Engineer: An arginine stands out from a helix of our target, Mini-ribonuclease 3 from Bacillota, where a tryptophan and an aspartate of an antibody Fv meet it.

The target sequence is: MNRDAFPNGQLPGSLELAYLGDTLWDLMVRTRLVRKGGRMRDLHRAAVKQVCAKAQSDALARIEAALTEEESAVVRRARNAKQTPPRNADPGDYHRATALEALVGWLYLNGQTARMDELMNAALPEEK

The starting Fv is: VH: QITLKESGPTLVKPTQTLTLTCTVSGFSLTKYSVHWIRQPPGKALEWLGVIWSDGGKRYNAAFMSRLTITKDNSKNQVVLTMNNMDPVDTATYYCARKELGKRGFAYWGQGTLVTVSS VL: DIQMTQSPSSLSASVGDRVTITCKASQDISSLLAWYQQKPGKAPKLLIYDASKLQTGVPDRFSGSGYGTDFTFTISSLQPEDIATYFCQQYLSFPVTFGQGTKLEIK

Predicted starting complex, target first:
Amino acid sequence: MNRDAFPNGQLPGSLELAYLGDTLWDLMVRTRLVRKGGRMRDLHRAAVKQVCAKAQSDALARIEAALTEEESAVVRRARNAKQTPPRNADPGDYHRATALEALVGWLYLNGQTARMDELMNAALPEEK
Amino acid sequence: QITLKESGPTLVKPTQTLTLTCTVSGFSLTKYSVHWIRQPPGKALEWLGVIWSDGGKRYNAAFMSRLTITKDNSKNQVVLTMNNMDPVDTATYYCARKELGKRGFAYWGQGTLVTVSS
Amino acid sequence: DIQMTQSPSSLSASVGDRVTITCKASQDISSLLAWYQQKPGKAPKLLIYDASKLQTGVPDRFSGSGYGTDFTFTISSLQPEDIATYFCQQYLSFPVTFGQGTKLEIK
């Protein structure tokens, strides 16, 4: 599912990267859970729990020291992007979740699939 | 040539505020984060915090209540301020930077020993 | 915080010997570990990053291995200039944390 950079070699902005990364993170989480196996109800509950804003915020916090300068720049730009969190969401968790998703989208568009897997495994240490 | 150099007082009395300056050369503070790390005599290194290129900061929770890191990009200076110094804060203080695309601290200042004593 | 436990605390060996130092993380840190050399009165020098990757300009007698919680640092043939304290560092999570060190002496 890797794609080349957009026309003129420029990557999209932080919110567009997070838009892609939202889907990618969900796919990666569900792929990991399917490999583990179990009842579909339990897989669904685990997936929902791991893709919510709080869980993504915690995942980013777990790996933040492992980021390169370039990856940190992506995360920090996305964290500071203007957006309106859902009314019931913790604004800090929502911004950090967006940042994780933007990082994943950025790695994907740069063709760094191995790095995406490395970061997911480090952020979710229970089932590599 | 990439360099970092710590400067400031070498002796501080208990309860006083420590201010150290890391002066950098050979790279831009608008592109690289700088970390502060200390080493008590004969003990392990302790990470204190980071200031990122955009001015964002993260502190070790153990020091968070009395630690401030700031910078001046145009002067190539990163400043550590630590309030309410205690003899247990006696250590060599370093500033450090990662190499581009890598994760370990490849560049360190020479360090400055700060002694906290009456 | 992730604790890094290093062994041995000190080690004495002869020039030409193979030297091995271990580092254990209190939780899975993947390969997110560095090794440093520190000589008295000097700043640390990065030798190995990402558990096994040699830093530029570091002699290839230095190597590292491991994944997860158990890591090994090796000097294949000890040289006189290798007298130093060696320590590991995790960089999975903030605060990044360091091992207490292994003091290496030459007989």

How do we read the variants?

Analyst: Every structure is computed, and every outcome is a model's judgment of the interface, with nothing measured in a lab. H: and L: mark the antibody's heavy and light chains, numbered sequentially, while target residues, like that arginine, Arg76, have no prefix. Each round is compared with the parent sequence, the best design so far.

Engineer: What does H:p.Gly56Val do in CDR-H2?

Analyst: It scores below the parent sequence and is dropped. The glycine only grazes Arg76, whereas valine rests against it and H:Ser53 gains a hydrogen bond to it. These added contacts don't explain the decline.

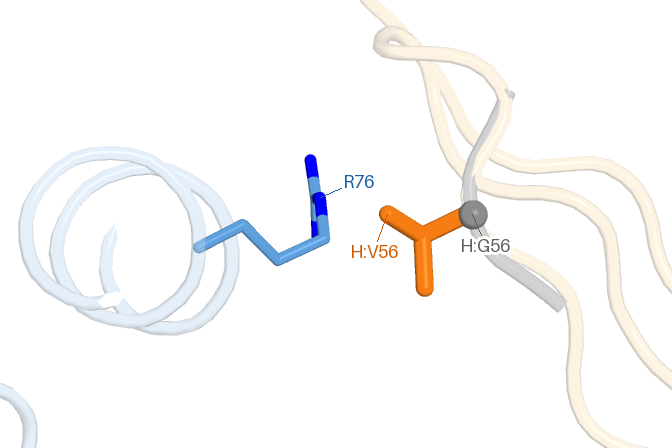
H:p.Gly56Val beside Arg76, with the old side chain gray, the new one orange and target residues blue. The close-ups each come from a single predicted structure, whose polar contacts are dashed; the text goes by what most predictions agree on, which may be fewer bonds.

Engineer: And L:p.Ser93Lys with L:p.Phe94His, in CDR-L3?

Analyst: The pair is predicted to destabilize the complex severely. In the parent sequence, L:Ser93 hydrogen-bonds to the Arg62 backbone and L:Phe94 lies against Glu64 and Ala65. The variant has no reliable placement, so neither mutation can be singled out, and both are discarded.

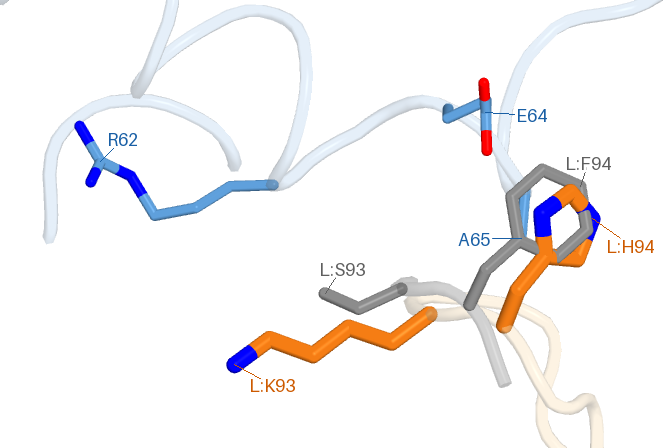
L:p.Ser93Lys and L:p.Phe94His with Arg62, Glu64 and Ala65.

Engineer: How does H:p.Arg103Trp fare in CDR-H3?

Analyst: It scores about level and isn't kept. Tryptophan preserves the contact with Ala66, removes a positive charge near Arg115 and hydrogen-bonds to the Ala65 backbone. L:Ser31 gains a bond to Glu118, but H:Lys98 loses its own to Ala65, so the changes may cancel.

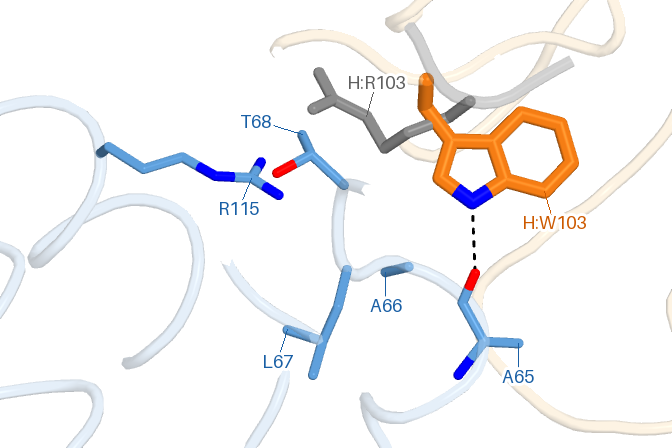
H:p.Arg103Trp with Ala65, Ala66 and Arg115.

Engineer: What about H:p.Gly56Asp with H:p.Leu100Asp?

Analyst: Together they are predicted to stabilize the complex, and both enter the parent sequence. H:Asp56 forms salt bridges with Arg76 and Arg79, while position 100 in CDR-H3 gives up its contact with Glu70. H:Trp52 also gains a hydrogen bond to Ser72. Matching the arginines' charge, which valine cannot do, is a plausible cause, though this round doesn't separate the mutations.

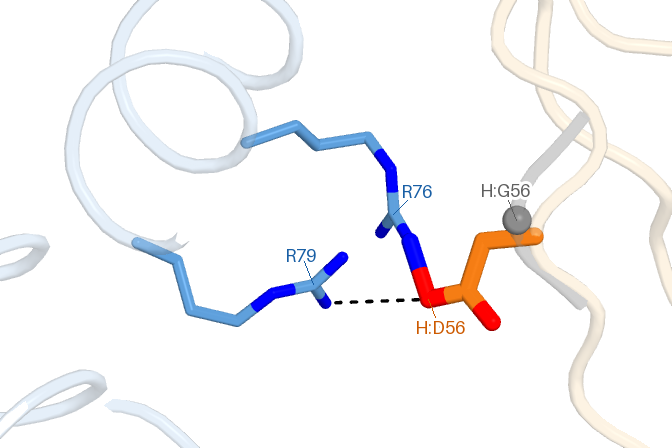
H:p.Gly56Asp with Arg76 and Arg79.

Engineer: What happens with H:p.Asp54Leu and L:p.Ser93Asp?

Analyst: That variant scores far below the parent sequence, which stands. Leucine cannot make the salt bridge from H:Asp54 in CDR-H2 to Arg76, and the serine bonded to the Arg62 backbone is replaced too. Either could matter, but the modelled complex is too uncertain to show new contacts.

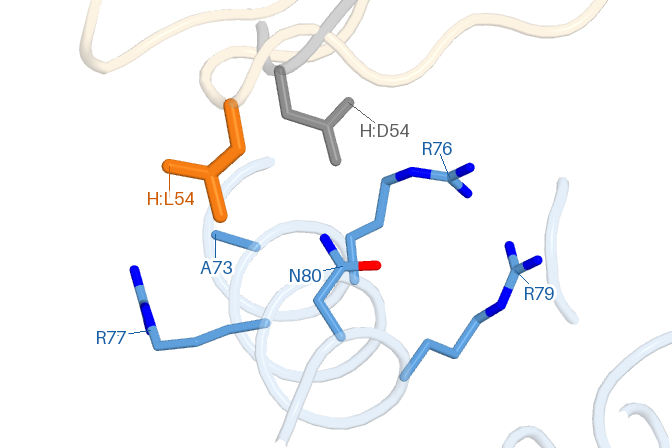
H:p.Asp54Leu with Arg76, Arg79 and Asn80.

Engineer: And H:p.Ser33Gly in CDR-H1 with H:p.Lys98Arg in CDR-H3?

Analyst: They are predicted to be harmless, with no gain to carry forward. Glycine keeps the backbone hydrogen bond to Glu69 but loses the side-chain one. Arginine bonds to the Ala65 backbone, where lysine also reaches Leu67. The Arg79 salt bridge goes as well, perhaps offset by new light-chain contacts with Arg62 and Ala66.

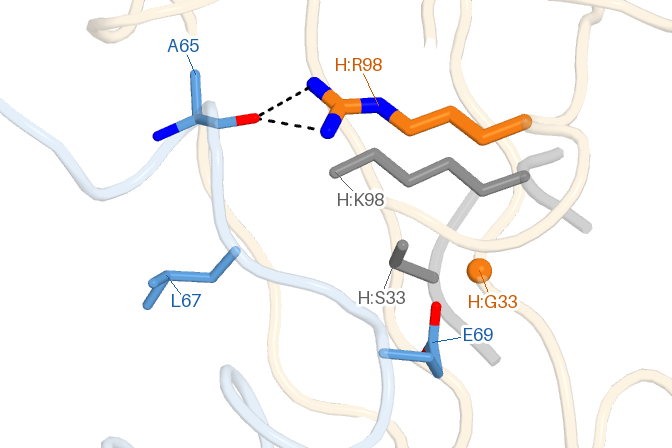
H:p.Ser33Gly and H:p.Lys98Arg with Ala65, Leu67 and Glu69.

Engineer: What does L:p.Leu32Phe do in CDR-L1?

Analyst: It is predicted to be helpful and joins the parent sequence. Leucine touches only Ala66, while phenylalanine also reaches Glu118 and Ala122. The larger ring probably covers more of the surface between two target helices, and as the only mutation it earns the credit.

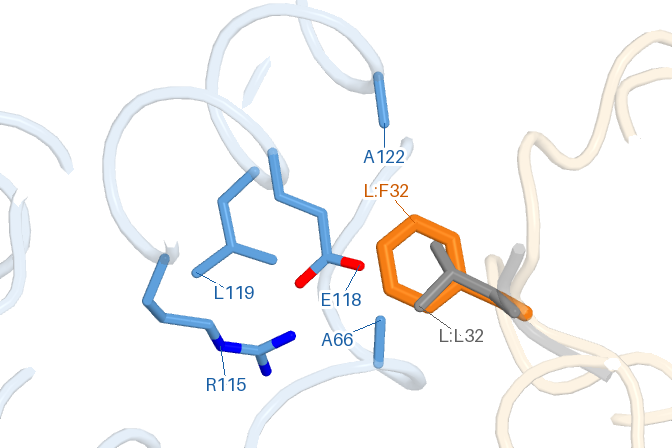
L:p.Leu32Phe with Ala66, Glu118, Leu119 and Ala122.

Engineer: And L:p.Asp28Arg, in the same loop?

Analyst: The prediction is essentially unchanged, so aspartate stays. Arginine turns a like-charge pairing with Glu126 into a salt bridge and hydrogen-bonds to the Leu124 backbone. It also approaches the target's Arg32, possibly trading one repulsion for another.

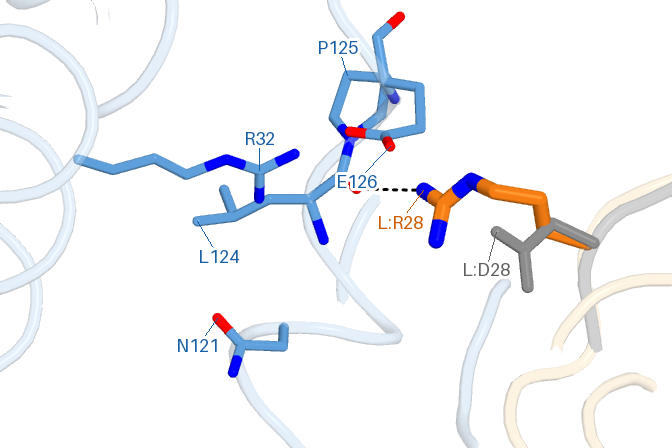
L:p.Asp28Arg with the target's Arg32, Leu124 and Glu126.

Engineer: How about H:p.Asp56Glu with H:p.Lys102Gly?

Analyst: This pair scores above the parent sequence and replaces it. Glutamate, like aspartate, lies against Arg76 and pairs with Arg79. In CDR-H3, a lysine with no lasting contact becomes a glycine that brushes Ala65 and Ala66. Such similar contacts don't explain the gain or show which mutation supplies it.

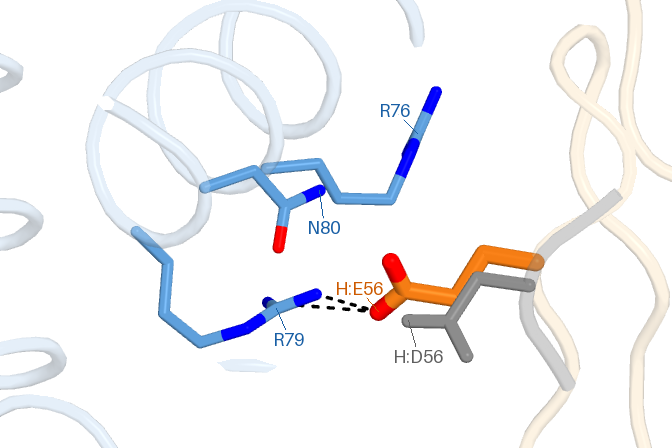
H:p.Asp56Glu with Arg76, Arg79 and Asn80.

Engineer: What comes of H:p.Arg58Gly with L:p.Tyr91Ala?

Analyst: They score on a par with the parent sequence and aren't adopted. CDR-H2 loses its salt bridge to Glu64, which suggests that bridge is dispensable here. In CDR-L3, position 91 bonds to Ala66 backbone to backbone, something alanine can do as well as tyrosine.

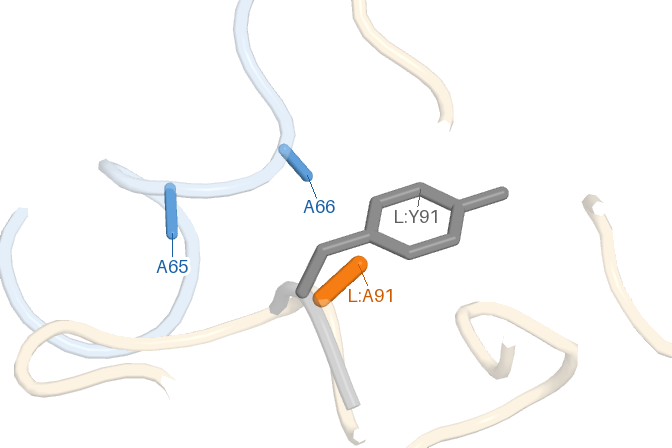
L:p.Tyr91Ala with Ala65 and Ala66.

Engineer: And L:p.Phe94Lys with L:p.Val96Met, both in CDR-L3?

Analyst: They are predicted to be very harmful and are dropped. Methionine makes fuller contact with Ala65 than valine does, but lysine hardly reaches Glu64 and Ala65, which the ring covers. H:Trp52 also loses its bond to Ser72. Lost aromatic packing is a likely cause, although methionine may contribute.

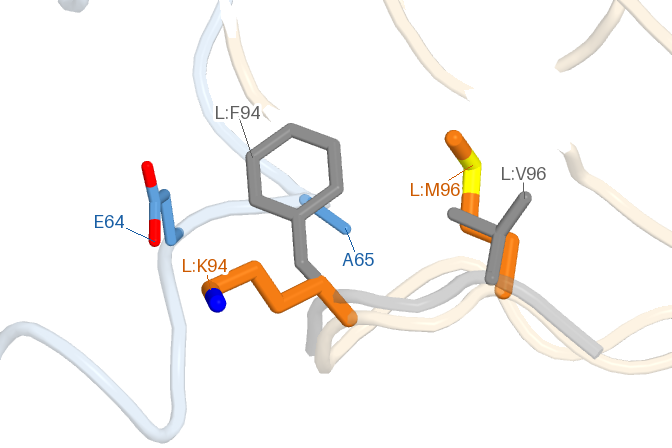
L:p.Phe94Lys and L:p.Val96Met with Glu64 and Ala65.

Engineer: What about H:p.Gly102Asn with L:p.Phe94Tyr?

Analyst: The predicted effect is neutral, so the parent sequence stays. Tyrosine packs as phenylalanine does. Asparagine, in place of glycine's faint contact, hydrogen-bonds to the backbone from Ala65 to Leu67. Those bonds may only repay the cost of taking polar groups out of water.

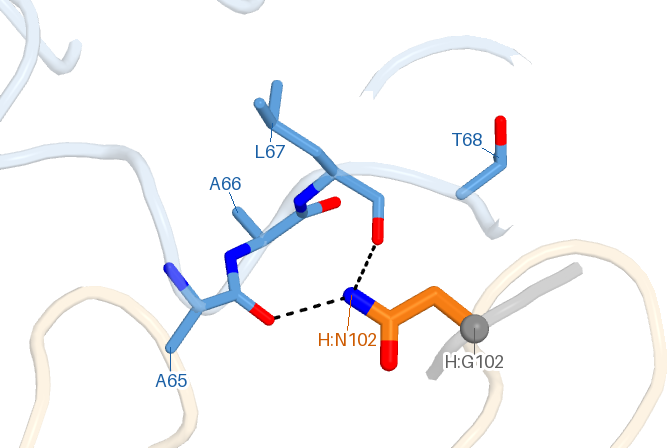
H:p.Gly102Asn with Ala65, Ala66, Leu67 and Thr68.

Engineer: How do L:p.Phe32Leu and L:p.Leu92Tyr fare?

Analyst: They are predicted to destabilize the complex greatly, and neither is kept. L:Leu32 retains Ala66 but loses Glu118, Leu119 and Ala122. In CDR-L3, L:Tyr92 reaches Arg62 and Ala122 but gives up Ile63 and the backbone bond to Ala66, and L:Ser93 loses its bond to Arg62. Undoing the helpful phenylalanine probably accounts for part of the fall, and tyrosine may add to it.

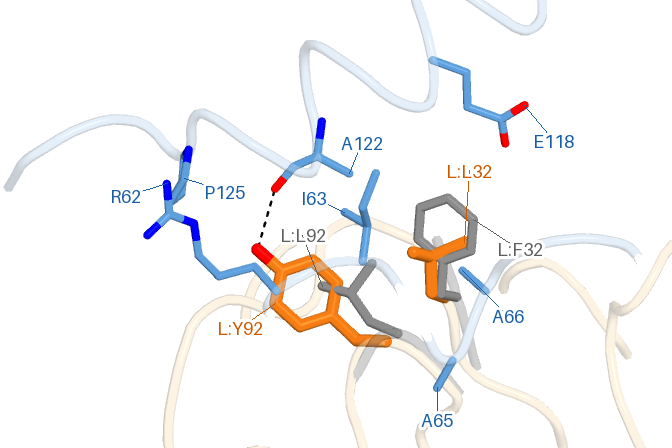
L:p.Phe32Leu and L:p.Leu92Tyr with Arg62, Ile63, Ala66, Glu118 and Ala122.

Engineer: What does L:p.Phe94Tyr do alone?

Analyst: It is predicted to be harmless but no better, so phenylalanine remains. Both rings rest on Glu64 and Ala65, and the added hydroxyl appears to matter little.

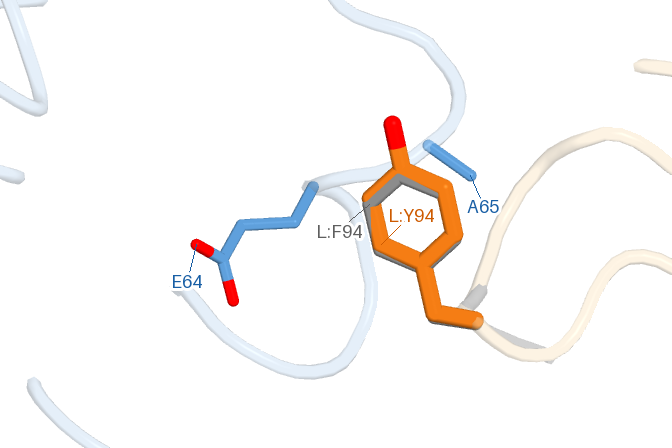
L:p.Phe94Tyr with Glu64 and Ala65.

Engineer: And H:p.Ser33His with L:p.Phe94Thr?

Analyst: The variant scores far below the parent sequence and is set aside. It yields no trustworthy pose. Histidine might crowd Glu69, where serine hydrogen-bonds and glycine is tolerated, and threonine might be too small to cover Glu64 and Ala65.

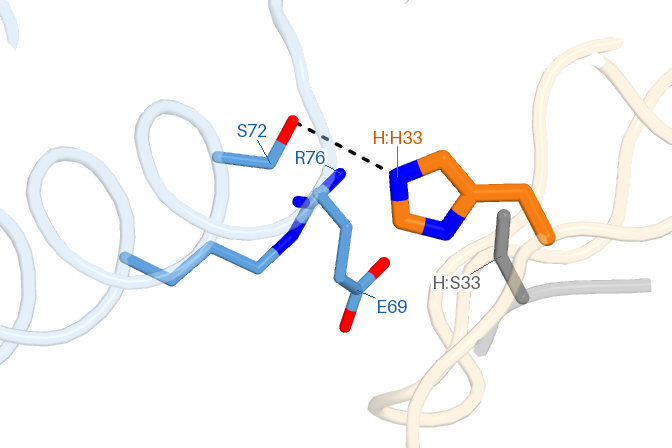
H:p.Ser33His with Glu69, Ser72 and Arg76.

Engineer: What about L:p.Tyr91Thr?

Analyst: It scores about the same and isn't carried forward. The backbone bond to Ala66 persists, as it does with alanine, so the side chain seems secondary here.

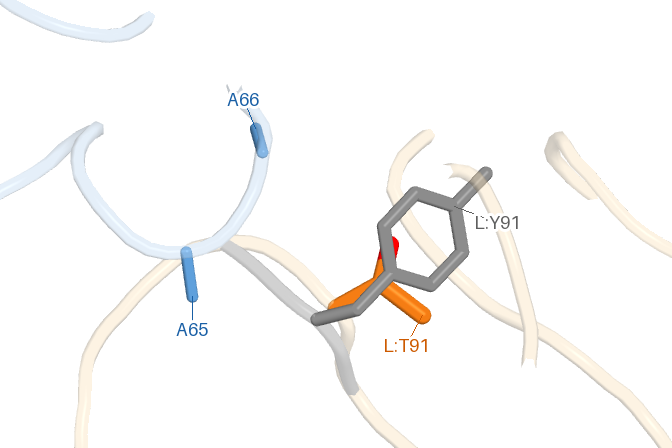
L:p.Tyr91Thr with Ala65 and Ala66.

Engineer: Which design comes out best?

Analyst: The one carrying H:p.Gly56Glu, H:p.Leu100Asp, H:p.Lys102Gly and L:p.Leu32Phe. It scores far above the start, with a confidently predicted interface.

Its sequence is: VH: QITLKESGPTLVKPTQTLTLTCTVSGFSLTKYSVHWIRQPPGKALEWLGVIWSDGEKRYNAAFMSRLTITKDNSKNQVVLTMNNMDPVDTATYYCARKEDGGRGFAYWGQGTLVTVSS VL: DIQMTQSPSSLSASVGDRVTITCKASQDISSFLAWYQQKPGKAPKLLIYDASKLQTGVPDRFSGSGYGTDFTFTISSLQPEDIATYFCQQYLSFPVTFGQGTKLEIK

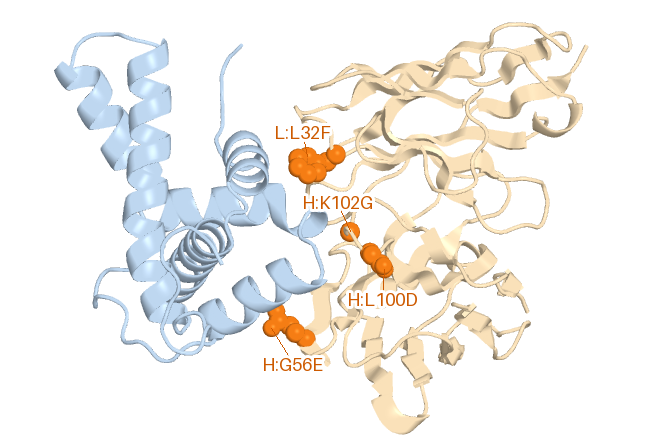
The whole final complex, with the target pale blue, the binder pale orange and side chains that differ from the start as orange spheres.

Engineer: So what does this target want from a binder?

Analyst: The predictions favor acidic side chains at H:54 and H:56 facing Arg76 and Arg79, with H:Trp52 alongside and a small residue at H:33 by Glu69. On the light chain, they favor phenylalanine at L:32, spanning Ala66 and the helix bearing Ala122, and phenylalanine or tyrosine at L:94 over Glu64 and Ala65. Positions L:91 to L:93 hydrogen-bond to the target's backbone. L:91 accepts smaller side chains, while L:Leu92 and L:Ser93 are safest left alone.

The predictions argue against valine at H:56. They also disfavor histidine, lysine or threonine at L:94, a charge at L:93, bulk at H:33 and losing the acid at H:54, though those warnings all rest on paired mutations. Extra hydrogen bonds or peripheral salt bridges are not enough in themselves to improve predicted binding.